The starting design is an 84-residue minibinder set against a bacterial deglycase/protease of the DJ-1/PfpI/YhbO family.

Target sequence: EKDLFVNTDARMQGLRAEDYDLLLVPGGTVNADTLRQDSEARRLVREFSDAGKTVAAICHGPWLLIDAGVARGKTLTSYSSVRIDLTNAGADWVDTRVKVCPANGWTLITSRNPGDLQAFNEAIGEALQAAT

Starting binder sequence: MKYVKILIIVTDPEDEDGEPFAITLESEEPEILKLIDKLLEEGLLGFLDFMAENGLPVSVDTEDDTPEEIAEKIKAAIKAKLAQ

The predicted pose of the binder on its target:
């Protein structure tokens, strides 16, 4: 019996935050560096934030928040080498396994590295249970 | 259990010039958390292997594929599995 559906339309163009409960931005240095340069990735992050939807970003994933212009005023964490970039962008960086930040009307969940995945996933689960 | 819909934006780690793409996941929350954990722990290819092991086989050759081609391969594999 089917209990999982995967939509594999790879194009980000046309996707709307209103159709989703959460946006996940994985880590990986090359992945995150590519994502921050992509205009559709930046648009999606802005759309989720504007809609008050939850964004979860881990490791280097928060780089995208900087280029999308939504890091200012957030309290967050990340891979350690991203700290100064986030601070320069106006975020308040903290060294913690997971940070859930509700500032500016949208929830941001961040973690530092794969060692934090248990806390990261736990926070995601709590956010998903709160979504209507 | 809560039914949820998640958007993931990723790149192919073996194609540094490839364009980012999106994956939509819809399921009950516990299944979504398992998939997210696998994706983050093992990267995209490990995620696909995990799905194959759990009855969602996706066999994707990503070396020369565009993100659109990868998405079509995943869609085809899942559709074939769901038709069983």
């Amino acid at each position: 019996e089917k209990d999982l559906f995967v939509n594999t339309d790879a194009r980000m163009q046309g996707l709307r935050a209103e159709d989703y409960d959460l946006l996940l931005v994985p880590g990986g240095t090359v992945n995150a560096d590519t994502l921050r340069q992509d205009s559709e990735a930046r648009r999606l992050v802005r759309e989720f934030s504007d809609a008050g939807k939850t964004v979860a970003a881990i490791c280097h994933g928060p780089w995208l928040l900087i280029d999308a212009g939504v890091a200012r005023g957030k309290t967050l964490t990340s891979y350690s080498s991203v700290r100064i970039d986030l601070t320069n962008a106006g975020a308040d960086w903290v060294d913690t396994r997971v940070k859930v930040c509700p500032a500016n009307g949208w929830t941001l969940i961040t973690s530092r590295n794969p060692g934090d995945l248990q806390a990261f996933n736990e926070a995601i689960g709590e956010a998903l249970q709160a979504a209507t | 259990m809560k039914y949820v819909k998640i958007l993931i934006i990723v790149t192919d780690p073996e194609d540094e010039d490839g364009e980012p793409f999106a994956i939509t996941l819809e399921s009950e929350e516990p299944e979504i958390l398992k998939l997210i954990d696998k994706l983050l722990e093992e990267g995209l290819l490990g995620f696909l292997d995990f799905m194959a092991e759990n009855g969602l086989p996706v066999s994707v050759d990503t070396e020369d594929d565009t993100p659109e081609e990868i998405a079509e391969k995943i869609k085809a594999a899942i559709k074939a599995k769901l038709a069983q």

The structures described here are computer predictions, and each effect is calculated from the modelled interface rather than measured.

The binder's first strand pairs with the target backbone along D21 to L24, and its second strand pairs with the target between F5 and A10. From the first strand, binder L7 reaches target L15, Y20, L23, L44 and F48, while binder I9 meets target M12, L23, V25, L35 and A41. The binder's first helix lies against the target helix running from L117 to Q129. Every substitution below is in the binder, and each mutant is compared with the parent, the best design up to that point.

The first mutant, E29I with D64A and K81R, is predicted to improve binding. Binder E29 lies against target G125 and hydrogen-bonds to Q129. Isoleucine gives up that bond and rests on target L128 and Q129, plausibly a better match for a partly hydrophobic helix face. Binder R81 also gains contact with target T8, while position 64 makes no lasting contact, so the credit cannot be assigned to one change. This mutant becomes the parent.

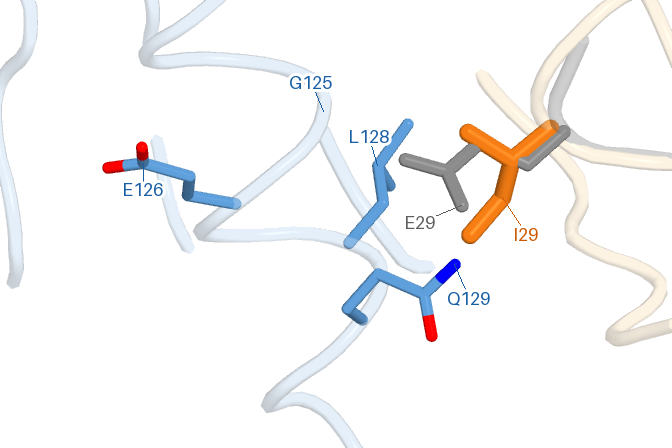
E29I near target G125, L128 and Q129, with the old side chain in gray, the new one in orange and target residues in blue. Throughout, dashed lines are the polar contacts of just the one model drawn; a bond that most other predictions lack is treated as absent in the text.

With K5F, I6K, L7S and A83L, the modelled interface deteriorates sharply. Binder positions 5 to 7 lose their backbone pairing and nearly all their packing. Serine is too small to fill the leucine's place, and lysine is a poor partner for target L22 and L128, so the first strand probably loses several supports at once.

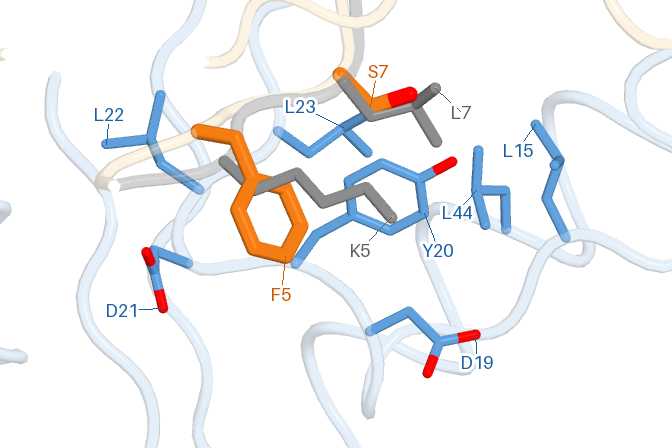
L7S and K5F beside target L15, Y20, D21, L22 and L23.

Combining I9L, E26D and A71M leaves the ranking about the same. Binder L9 loses target V25 but keeps the isoleucine's other hydrophobic partners. Binder D26 stops packing against target F5 yet holds the backbone bond to it, and M71 stays clear of the target. The parent is retained.

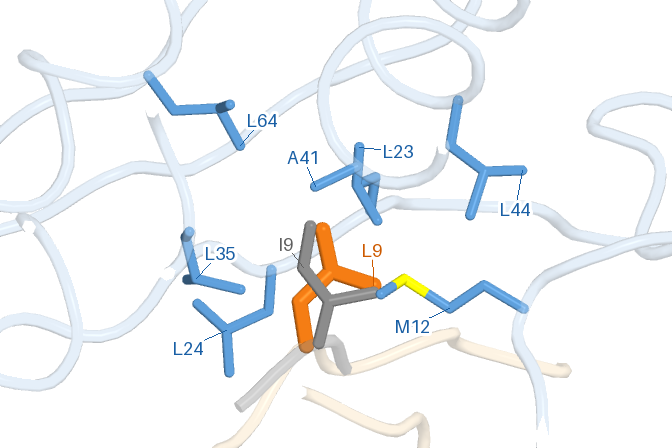
I9L among target M12, L23, L35 and A41.

The mutant carrying L7Q, I36L and L82F ranks far worse. Binder Q7 keeps the strand pairing and hydrogen-bonds to target Y20, but no longer reaches L15, L44 or F48. A polar amide seems a poor exchange for that hydrophobic contact. The other substitutions may add to the cost, since binder position 36 loses target L24 and position 82 loses target A10.

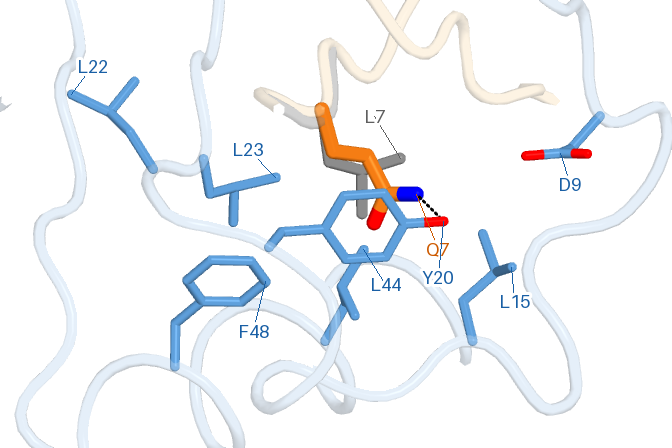
L7Q with target L15, Y20, L23, L44 and F48.

Together, K2N, L40F, E41L and M51K are predicted to impair binding. Binder K2 hydrogen-bonds to the target backbone at L128, Q129 and A131, where a lysine suits the exposed carbonyls of a helix end. The shorter asparagine loses these bonds. Binder F40, although larger than leucine, loses target I58 and F120, and K51 leaves target V6. Any of these losses could contribute.

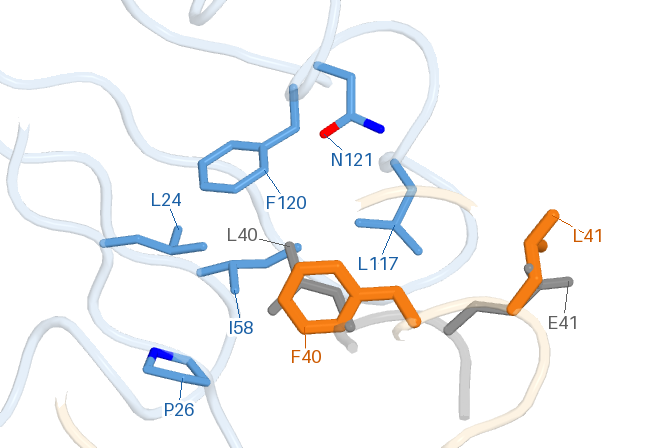
L40F and E41L near target L24, P26, I58, L117 and F120.

The modelled interface is essentially unchanged by E28Q, L33M and D37N. Binder M33 covers target N121, I124 and G125 just as leucine does, and Q28 only grazes the target. Binder N37 preserves the hydrogen bond to target N121, which suggests that this contact needs no negative charge. The parent stays.

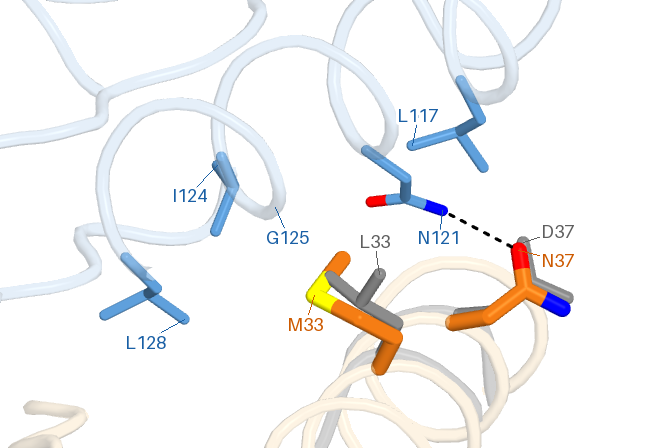
L33M and D37N against target N121, I124 and G125.

Next come I6V, L7Y, S27A and E28R, and the mutant ranks worse. Binder Y7 keeps the leucine's partners and adds a hydrogen bond to the backbone of target R16. Binder V6 keeps its packing, and R28 forms a salt bridge with target D3. Against these gains, A27 cannot bond to the D3 backbone, and binder A22 loses its pairing with target A10. The bulky ring may displace its surroundings, but the contacts do not settle the cause.

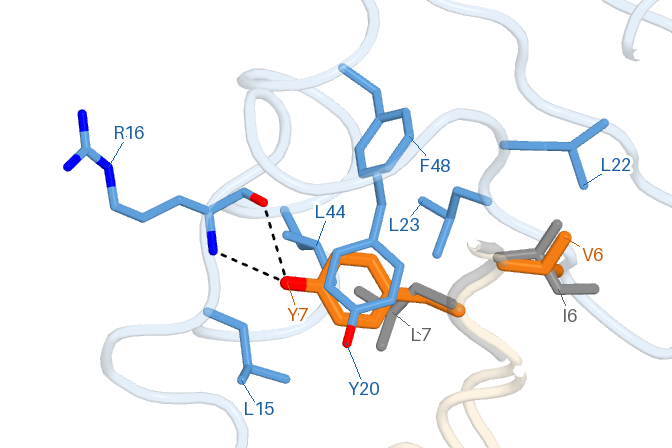
L7Y and I6V with target L15, R16, Y20, L22 and F48.

A large loss of binding is predicted for K5T, L7F, A22G and I32F. Binder F7 picks up target M12 but loses F48, hinting that hydrophobicity is not enough without the right shape. Binder G22 drops the backbone bond to target A10, and glycine generally destabilizes strands. Binder T5 preserves the lysine's contacts and F32 gains target L128, so suspicion falls mainly on positions 7 and 22.

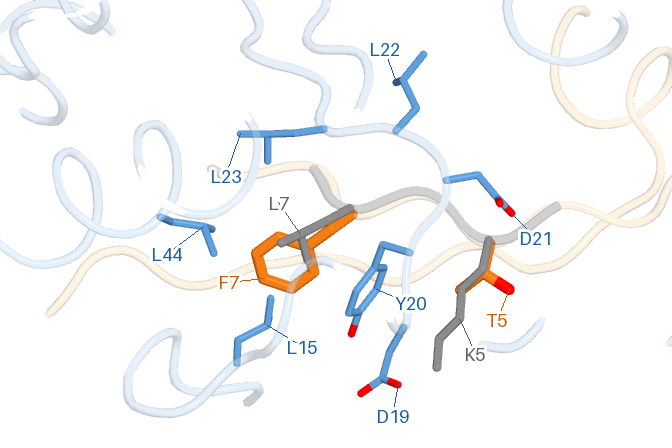
L7F and K5T beside target L15, Y20, D21, L23 and L44.

The set A22R, I23A and E28Q also ranks far worse. Binder R22 forms a salt bridge with target D9 and leans on L15, but the backbone bond to A10 disappears. A long side chain may not fit here without disturbing the strand. Trimming binder I23 changes little direct contact, though it could weaken the binder's own fold.

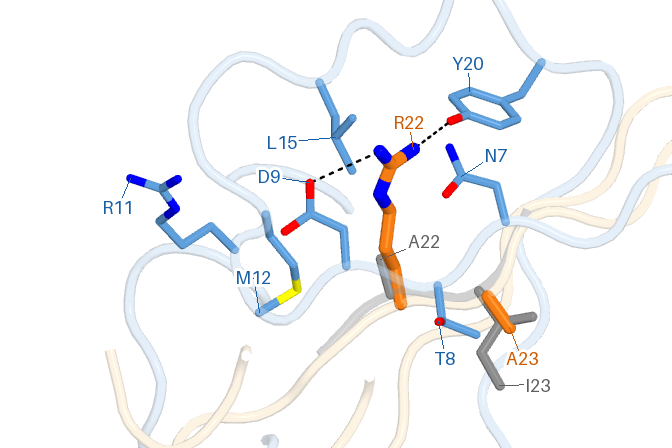
A22R and I23A near target N7, T8, D9 and L15.

Under Y3E, L7R and F21L, the modelled interface deteriorates greatly. Binder R7 finds a salt bridge with target D9 and a hydrogen bond to Y20, while abandoning L44 and F48. As with glutamine, new polar bonds apparently fail to repay lost hydrophobic packing. Binder L21 still touches target A10, and position 3 remains marginal.

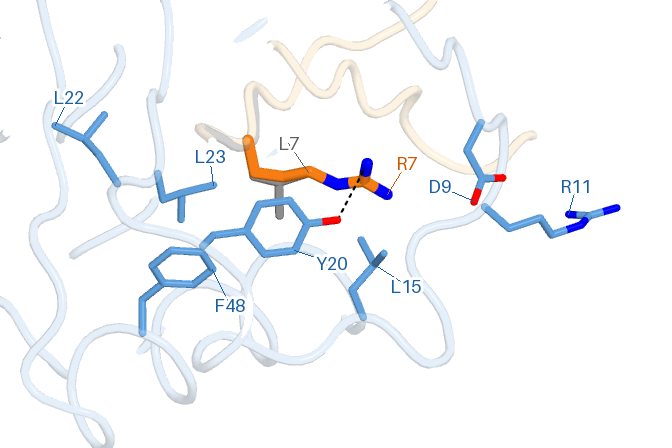
L7R with target D9, L15, Y20, L23 and F48.

The mutant with Y3R, I9L, M51L and L56I ranks better. Binder Y3 scarcely meets the target, whereas arginine hydrogen-bonds to the backbone of target D3. Binder I56 packs against target L4, a contact that L56 lacks in the parent, while position 51 loosens from target V6. Binder L9 behaves as in the earlier neutral mutant, making R3 and I56 the likelier sources of the gain, though neither is isolated. The backbone bond from binder A22 also shifts from target A10 to D9. All four substitutions pass into the new parent.

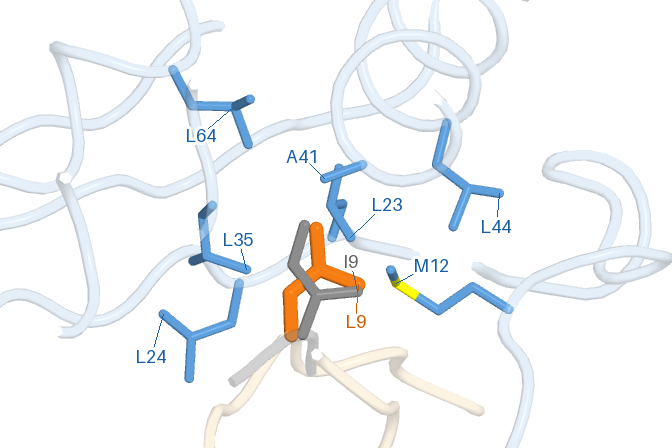
I9L surrounded by target M12, L23, L24, L35 and A41.

Introducing K2N, I23T, E26W and A64W is predicted to weaken binding. Binder W26 packs against target F5 and T23 against target T8, but binder position 64 loses target R11. Asparagine at binder position 2 again forfeits the bonds to the target's helix end, and binder R3 loses its bond as well. Both K2N mutants fall behind, which points to a role for the lysine without proving it.

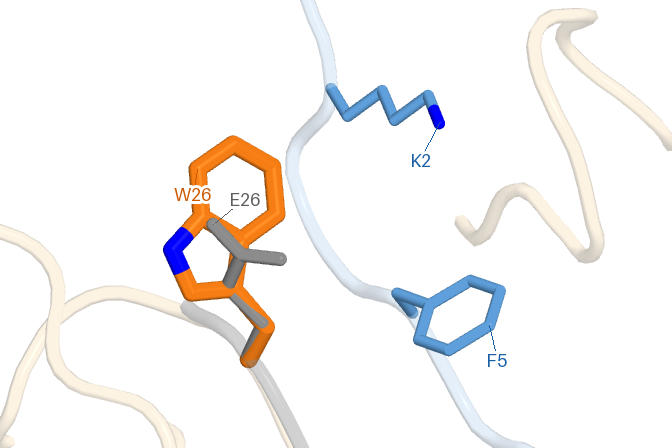
E26W next to target K2 and F5.

The ranking barely moves with E16P, A22S and E26D. Binder P16 adds contact with target V30 and a backbone bond to T34, while S22 and D26 keep their strand pairing. The added contacts bring no evident benefit, and the parent is kept.

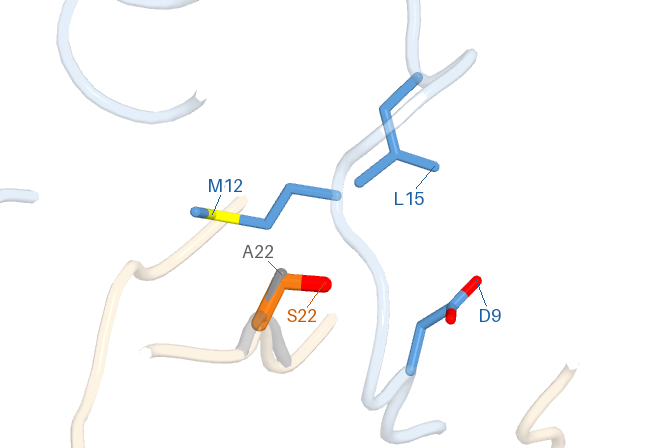
A22S near target D9, M12 and L15.

For I8V, A22L, S27E and S59T, the predicted impairment is large. Binder L22 reaches target L44 but loses the backbone bond to D9, recalling the arginine at this position. Binder T59 loses the serine's pairing with target V6 and T8, and E27 comes off target L4. Since binder V8 keeps target L24 and P26, the damage probably lies along the target's N-terminal strand.

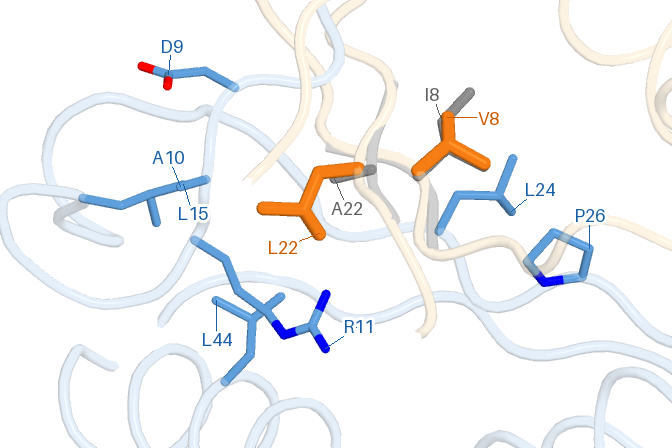
A22L and I8V with target D9, L15, L24, P26 and L44.

E16P, A22S and E41K together have no appreciable effect on predicted binding. Binder P16 repeats its new contacts, and K41 rests on target L117 as glutamate does. Here binder S22 lacks the backbone bond to target D9, so losing that bond alone probably does not explain the results with glycine, arginine and leucine. The parent stands.

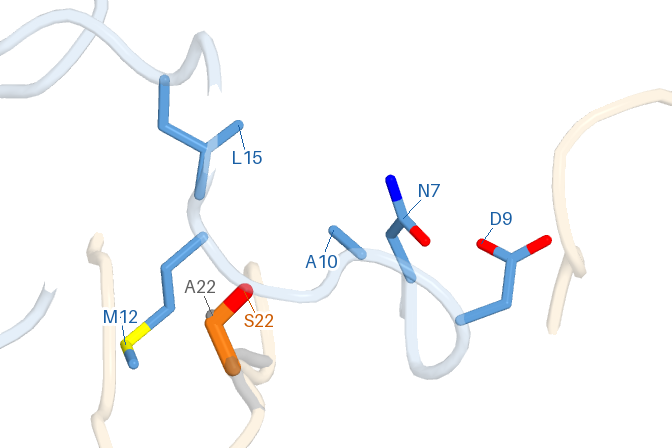
A22S beside target N7, D9, M12 and L15.

With A22S, E26D and E41K, the modelled interface is again on a par with the parent. Binder S22 pairs with target D9, binder D26 with target F5, and binder K41 still touches target L117. Serine appears to be tolerated at position 22, and either charge at position 41, but none of these changes is carried forward.

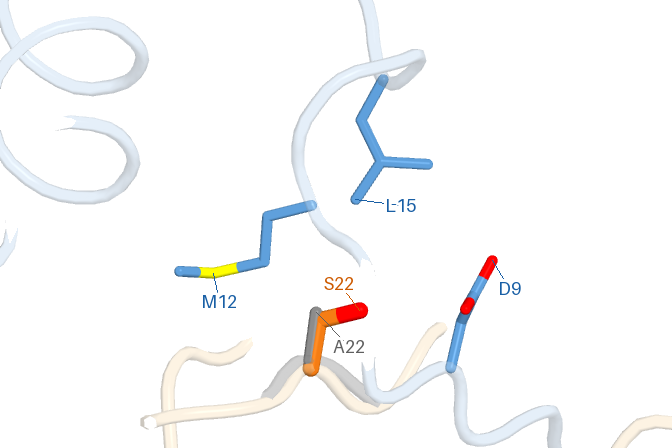
A22S with target D9, M12 and L15.

The best design overall carries Y3R, I9L, E29I, M51L, L56I, D64A and K81R. It ranks far better than the starting design, and its interface is predicted with confidence.

Final binder sequence: MKRVKILILVTDPEDEDGEPFAITLESEIPEILKLIDKLLEEGLLGFLDFLAENGIPVSVDTEADTPEEIAEKIKAAIKARLAQ

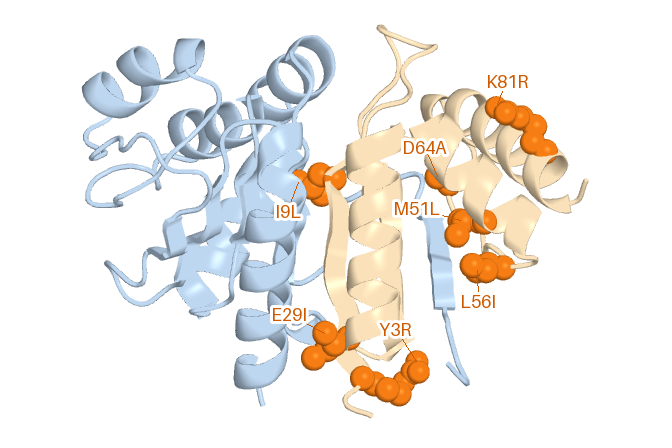
The final complex, with the target in pale blue, the binder in pale orange and side chains that differ from the start as orange spheres.

Against this target, the predictions favor a binder that pairs its strands with target D21 to L24 and F5 to D9, and covers the neighboring hydrophobic surface with aliphatic side chains. Leucine is preferred at binder position 7, facing target L15, Y20, L23, L44 and F48, since every mutant with a small, polar, charged or aromatic replacement ranks worse. Binder position 9 accepts leucine or isoleucine, and position 22 suits alanine or serine rather than glycine or anything bulky.

With less certainty, because the substitutions come in groups, the models favor binder I29 against target L128, binder L40 against target P26 and F120, and binder I56 against target L4. They also favor binder K2, R3 and S59, which hydrogen-bond to the target backbone. Binder positions 26, 33, 37 and 41 show some latitude. The main thing to avoid is giving up hydrophobic fit or strand pairing in exchange for a new salt bridge or side-chain hydrogen bond.